Substitutions in a nanobody against a Moorella helix-turn-helix protein

The site on this helix-turn-helix protein from Moorella posed a problem of mixed chemistry. Nonpolar side chains lay among lysines, arginines and glutamates, so a binder had to cover greasy surface while accommodating nearby charges of both signs.

Target sequence: MRVELFKARKAKGLTQEKVALAVGIDRTVYTRIERGVRIPTVDVAIKIASLLGKQVEEIFLLENVHETHNFIGTLIPSGTEGK

Starting nanobody (VHH): QVQLVESGGGLVQVGGSLRLSCVVSGSTIDDSYMGWYRQAPGKRREMVADIYDNGDLYYAGSVKGRFTISRDNAKKTSYLQMNNVKPEDTGVYYCRLISYGDYWGQGTQVTVSS

This is the structural model for those sequences.
């Protein structure tokens, strides 16, 4: 799930269908992109970001790093986040 | 203050059925994405199914035709009906809510035995 893409679309009051139409892709292709199960082409990513008034990196940047507790890959023990 | 509580996990025999529930408190779910994810031992957490506020659905290929996601906005609840379960379905099942925030439940264990 691309959380920042979802939030940006909802903030604009746009449906998935309207975004897909504006970018020139199938609605199903858009929904798979938003779900994070499909990687957009560069031109599609730029068009989506432009439509939503966002930078590409704001919507398509992967989450990372500051969740690691131990550098050697030990997971955080039972945490304050429900994981 | 937003909390998600999963229930309905447990031991189930191969080919059996189980229904998971996720109750949300501290928010409505009317405009929200709701998803079910699972994590098997030694594996990464993966999406199983999701449902948008407009009713649009997605299922992972491994569960398509066997699992059904639904939501009841009045009860602030999402359901995952698991039918014809397989050993590969064993894991911790997590509910996810995306609205203004990104929220996870604590998980419920599902164990499929032969």
């Amino acid at each position: 799930m691309r959380v920042e893409l979802f939030k940006a679309r909802k903030a604009k009051g746009l449906t998935q269908e309207k975004v897909a139409l504006a970018v020139g892709i199938d609605r199903t292709v858009y929904t798979r992109i938003e779900r994070g199960v499909r990687i957009p082409t560069v031109d599609v990513a730029i068009k989506i970001a432009s439509l939503l008034g966002k930078q590409v990196e704001e919507i398509f940047l992967l989450e990372n790093v500051h969740e690691t507790h131990n550098f050697i890959g030990t997971l955080i023990p039972s945490g304050t986040e429900g994981k | 203050q937003v909390q998600l509580v999963e229930s309905g996990g447990g031991l189930v025999q191969v080919g059996g059925s189980l229904r998971l529930s996720c109750v949300v408190s501290g928010s409505t779910i009317d405009d929200s994405y709701m998803g079910w994810y699972r994590q098997a031992p030694g594996k990464r957490r993966e999406m199983v199914a999701d449902i948008y506020d407009n009713g649009d659905l997605y299922y992972a290929g491994s569960v398509k035709g066997r699992f059904t996601i639904s939501r009841d906005n009045a009860k602030k609840t999402s359901y995952l009906q698991m039918n014809n379960v397989k050993p590969e379905d064993t894991g911790v099942y997590y509910c996810r809510l995306i609205s203004y925030g990104d929220y996870w439940g604590q998980g419920t264990q599902v164990t499929v035995s032969s």

Residues are numbered sequentially along each chain, not by an antibody scheme. All structures and binding outcomes were computed from modelled interfaces, and none was measured. Each mutant was made from, and compared with, the best design so far, called the incumbent. Substitutions always refer to the binder.

1. The first mutant combined D56E in CDR2 with D102M in CDR3. D56 had formed salt bridges with target R27 and R35, and D102 had rested against target V3. The predicted binding outlook was strongly negative. No reliable pose emerged, so the loss could not be traced to either substitution.

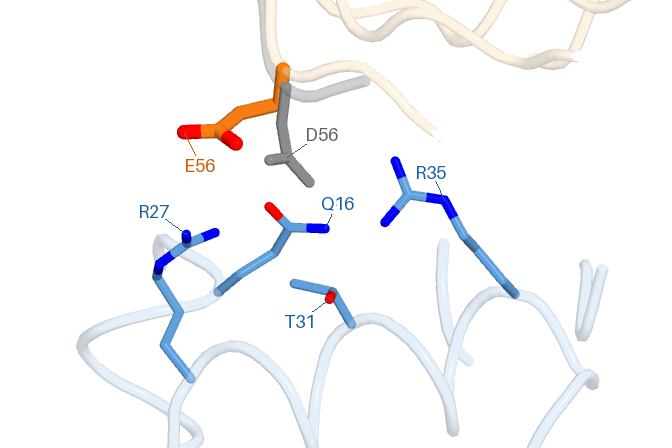
D56E overlaid on the earlier pose near target Q16, R27, T31 and R35, with the old side chain gray, the new one orange and target residues blue. Each close-up shows one of several predicted models, with close polar atoms joined by dashes; only those that persist from model to model count as bonds in the text.

2. N54G and L57I altered CDR2 residues that had only grazed target Q16 and R35, respectively. Taken as a pair, they were predicted to bind less tightly than the incumbent. G54 made no lasting contact, and I57 remained peripheral. The pose shifted, and despite new backbone hydrogen bonds, binder D53 lost its salt bridge to target K10, a possible source of the decline.

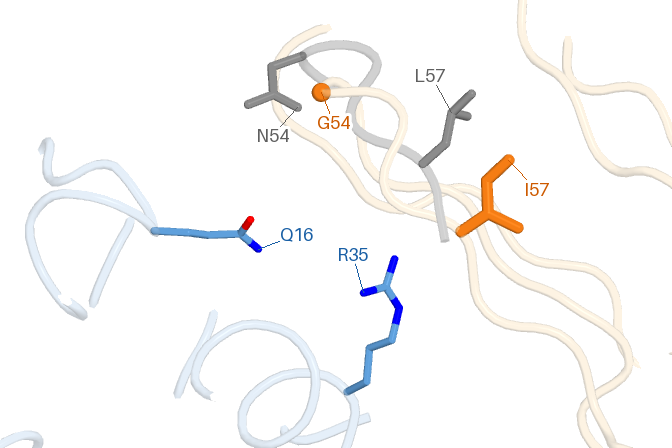
N54G and L57I beside target Q16 and R35.

3. Y52D replaced a CDR2 tyrosine that had lain against target M1, F6, Q16, E34 and R35, hydrogen-bonding to Q16 and E34. The mutant was modelled as a better binder and became the incumbent. D52 kept the bond to Q16 and paired with R35. In the shifted pose, binder D53 reached target F6 and R9, and binder D31 paired with target K10. Better charge pairing apparently outweighed the loss of the ring and of the bridge from binder D56 to R35.

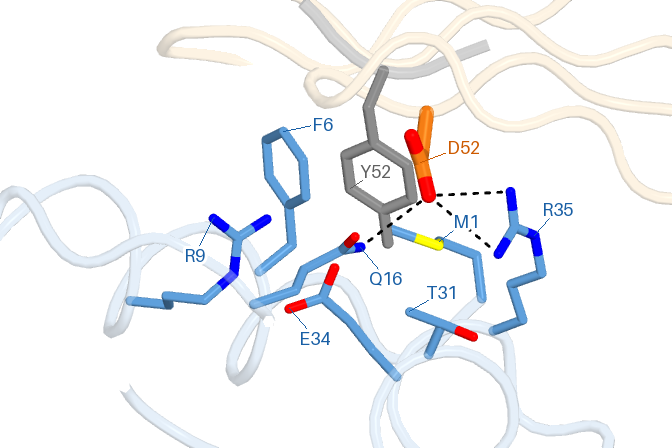
Y52D among target M1, F6, R9, Q16, E34 and R35.

4. D52E lengthened the acid that had engaged target Q16 and R35. If tested, it would be expected to fall far behind the incumbent. E52 bridged target R9 and R35 but came close to the like-charged E34, while binder D53 lost its hold on target F6, R9 and K10. The longer acid seemed to gain its partners at its neighbour's expense.

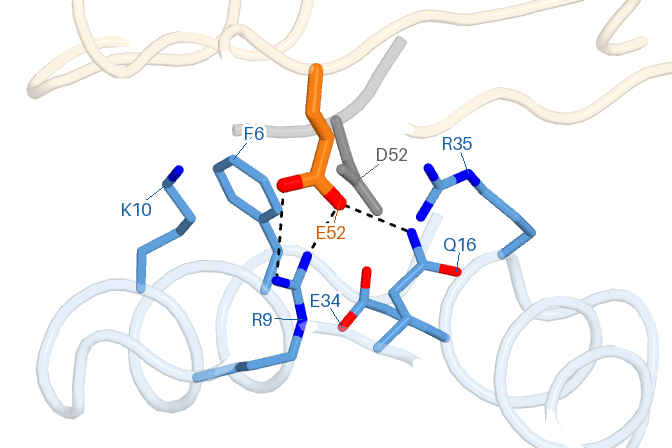
D52E near target F6, R9, K10, Q16, E34 and R35, with the old binder overlaid on the new pose.

5. N54G, now made singly, removed a side chain that had brushed target Q16 and R27. The computed outlook was neutral, and the incumbent stayed. G54 had no stable contact, suggesting that the asparagine had contributed little. This cast suspicion on L57I in mutant 2, although the background had since changed.

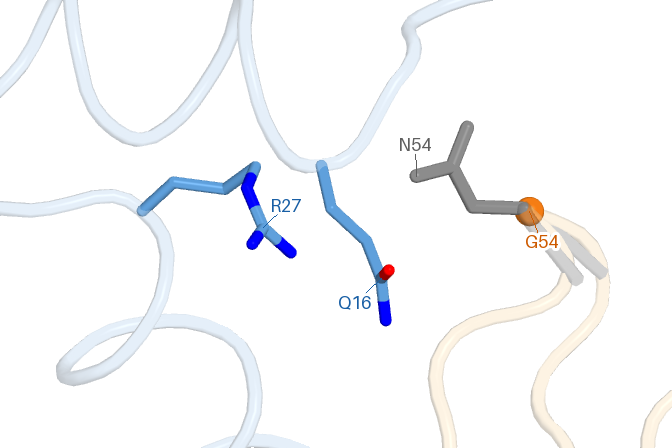
N54G near target Q16 and R27.

6. D52S exchanged the acid bound to target Q16 and R35 for a small hydroxyl side chain. Taken alone, it was predicted to weaken binding. S52 scarcely reached either residue, and probably offered neither the charge nor the surface to replace the salt bridge.

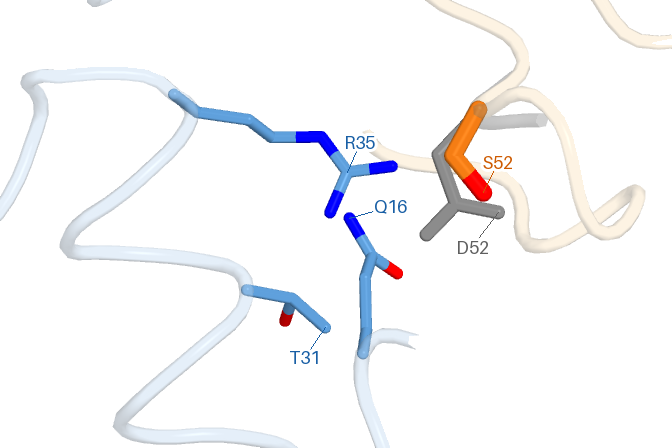
D52S with target Q16, T31 and R35.

7. Y58K replaced a CDR2 ring that had lain on target R35 and V37. The model marked it as a probable worse binder. K58 made only glancing contact with both, and binder D31 lost its bridge to target K10. A ring can lie along an arginine, whereas lysine likely fitted poorly beside another positive charge.

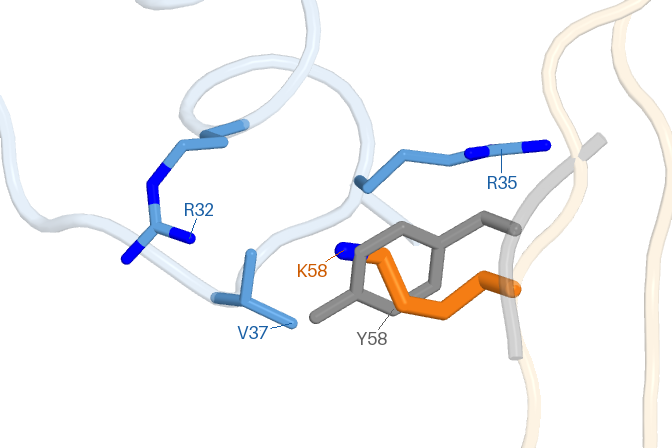
Y58K near target R32, R35 and V37.

8. Y33R changed the CDR1 tyrosine that had covered target M1 and F6. In a test, it would be expected to trail the incumbent by a wide margin. R33 still touched both and paired with target E34, but it approached target R35, which lost its salt bridge to binder D50. The new ion pair apparently could not compensate for repulsion and the missing ring.

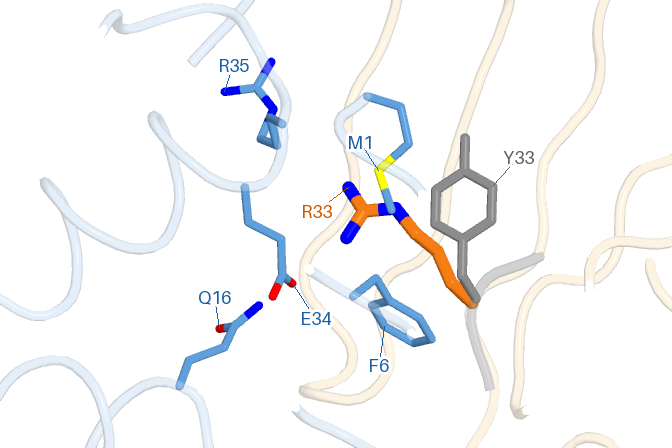
Y33R among target M1, F6, Q16, E34 and R35, with the old binder overlaid on the new pose.

9. G101P replaced a CDR3 glycine that had lightly touched target K7. The predicted outlook was sharply unfavorable. P101 made no persistent contact. Binder Y33 gained hydrogen bonds, but binder I98 came away from target V3 and F6, and binder D53 also left F6. Proline's restricted backbone may have kept the loop from seating on the nonpolar patch.

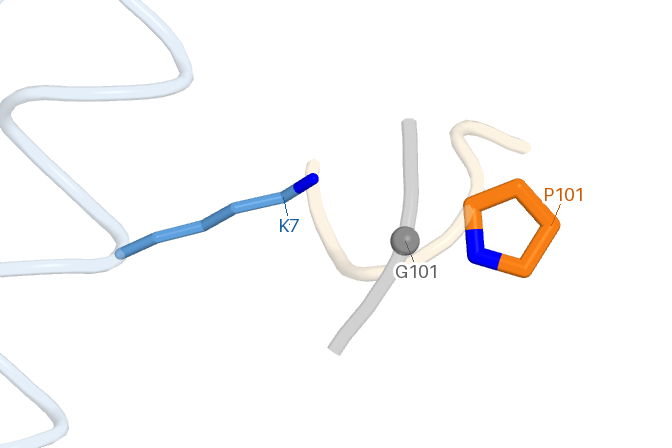
G101P beside target K7.

10. N54D placed an acid where the asparagine had skimmed target Q16 and R27. By itself, it was predicted to bind about as tightly as the incumbent, which was retained. D54 hydrogen-bonded to the backbone of Q16, and binder D56 regained target R35. These contacts brought no evident benefit, consistent with a tolerant position at the rim.

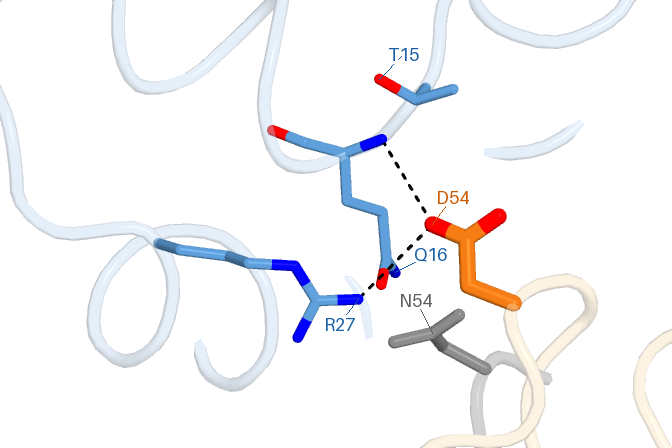
N54D near target T15, Q16 and R27.

11. R96L and S99L altered CDR3, where R96 had grazed target M1 and V3, and S99 target F6 and K7. The pair was modelled as a better binder and became the incumbent. Neither leucine made substantial contact, but the pose shifted: binder I98 packed against target K7, binder D102 formed a salt bridge with it, and binder Y100 settled on target K10, which binder D31 no longer bridged. The gain was probably indirect and could not be assigned to either leucine.

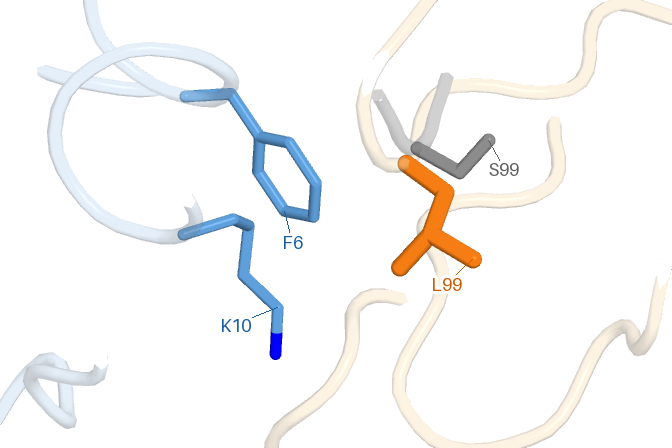
S99L near target F6 and K10, with the old binder overlaid on the new pose.

12. D52W put a large aromatic side chain in place of the acid bound to target Q16 and R35. If tested, it would be expected to come out ahead, and it became the incumbent. W52 lay across target M1, F6, E34 and R35. Binder D50 lost its bridge to R35, but binder D53 no longer sat close to the like-charged E34. Broad packing thus seemed a stronger alternative to aspartate's charge pairing, at least with the revised CDR3.

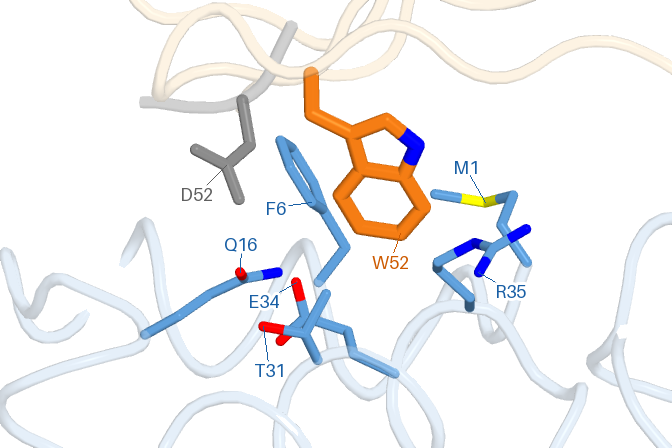
D52W among target M1, F6, Q16, E34 and R35.

13. Y33E introduced an acid where the tyrosine had rested on target M1 and F6. The computed outlook was very poor, and the binder could not be placed with confidence. Since both charges had now fared badly here, this nonpolar patch probably favored an uncharged ring.

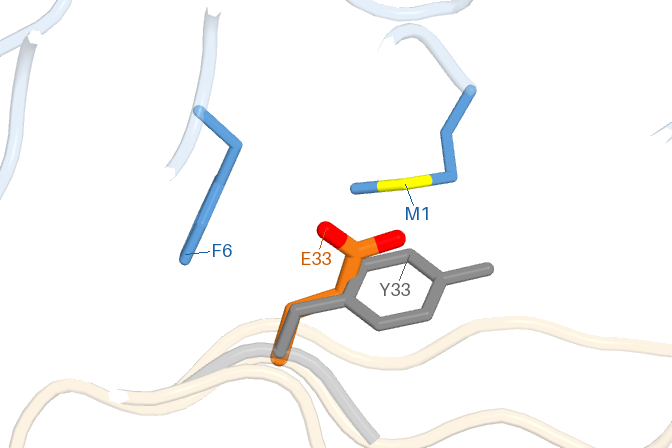
Y33E overlaid on the earlier pose near target M1 and F6.

14. D53S was combined with Y100R. D53 had packed against target F6 and K10 and bridged R9 and K10, while Y100 had lain on K10. Together, they were predicted to bind far less tightly than the incumbent. No dependable pose was found. Removing an acid and adding a base beside this positive patch could each have contributed.

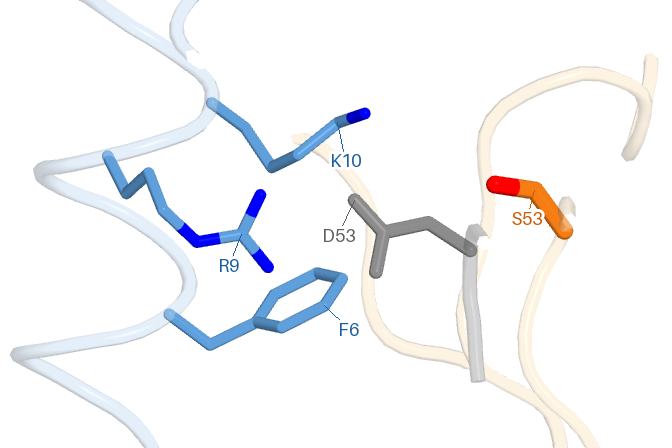
D53S overlaid on the earlier pose near target F6, R9 and K10.

15. D53E and Y58I changed the acid paired with target R9 and K10 and the ring lying on target R35. The mutant was modelled as a probable worse binder. I58 still packed on R35. E53 kept target F6 and R9 but lost K10 and approached the acidic E34. The extra length may have misplaced the charge, although the substitutions were not separated.

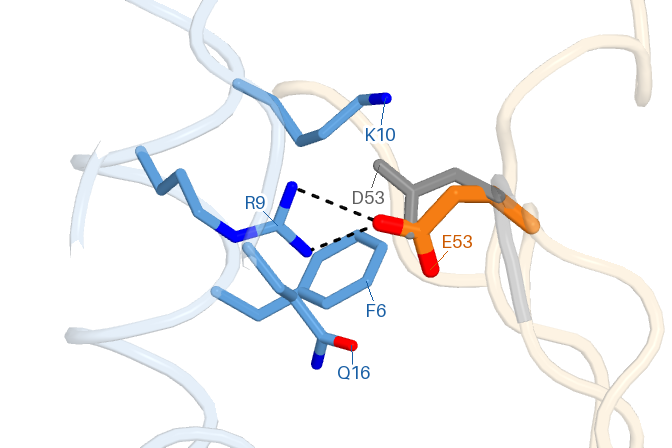
D53E near target F6, R9, K10 and Q16.

16. D53N neutralized the acid that had bridged target R9 and K10 while nearly preserving its shape. If tested, it would be expected to finish far behind the incumbent. No credible pose remained. This single substitution pointed to the negative charge as important, in agreement with mutant 14.

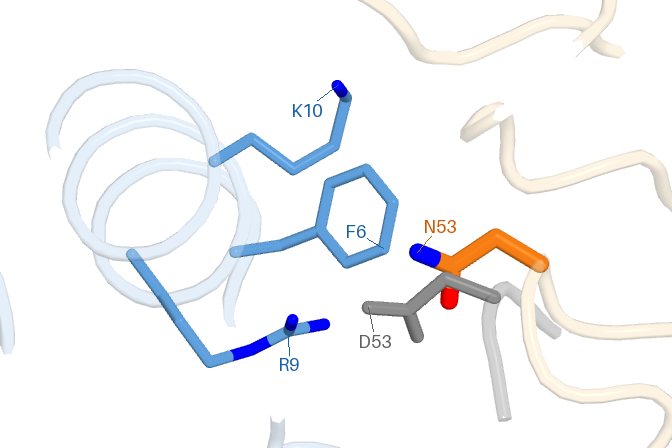
D53N overlaid on the earlier pose near target F6, R9 and K10.

17. W52Q and Y100S removed the rings that had covered target M1, F6, E34 and R35, and target K10, respectively. The predicted outlook was strongly negative. Q52 held only a hydrogen bond to target Q16, and S100 just brushed target K7. Binder D50 regained target R35, but binder D53 again neared target E34. Lost aromatic packing was the likely cause, with each ring's share unresolved.

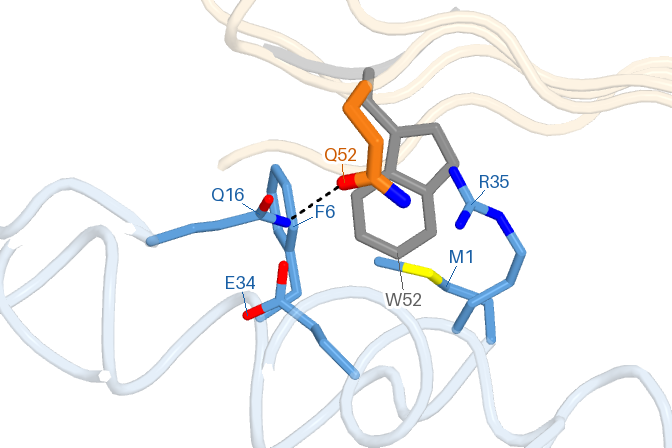
W52Q among target M1, F6, Q16, E34 and R35.

The best design was mutant 12, which differed from the start by Y52W, R96L and S99L. It was predicted to bind far better than the start, with a confidently modelled interface.

Final sequence: QVQLVESGGGLVQVGGSLRLSCVVSGSTIDDSYMGWYRQAPGKRREMVADIWDNGDLYYAGSVKGRFTISRDNAKKTSYLQMNNVKPEDTGVYYCLLILYGDYWGQGTQVTVSS

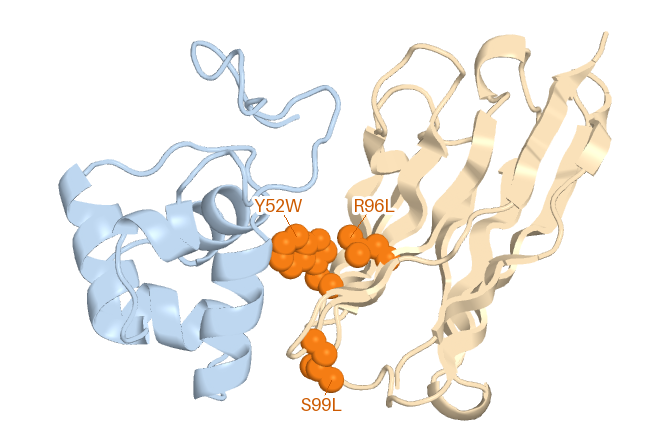
The final complex, with the target pale blue, the binder pale orange and side chains that differ from the start as orange spheres.

Overall, the predictions favored nonpolar cover for target M1, V3 and F6, supplied by binder Y33, W52 and I98, with short acids facing the surrounding bases. Binder D53, paired with target R9 and K10, had the clearest requirement for charge, while binder D56 and D102 met target R27 and K7. Position 52 did best with tryptophan, although aspartate had improved on tyrosine. Binder Y58 and Y100 lay on target R35 and K10, and position 54 tolerated change. At the edge of the final model, binder Y37, L96 and W104 touched target H66, and binder E46 met target H69.

The predictions disfavored either charge at binder position 33, glutamate or serine at 52, loss of the acid at 53, lysine at 58 and proline at 101. They also suggested avoiding longer acids that reach toward target E34.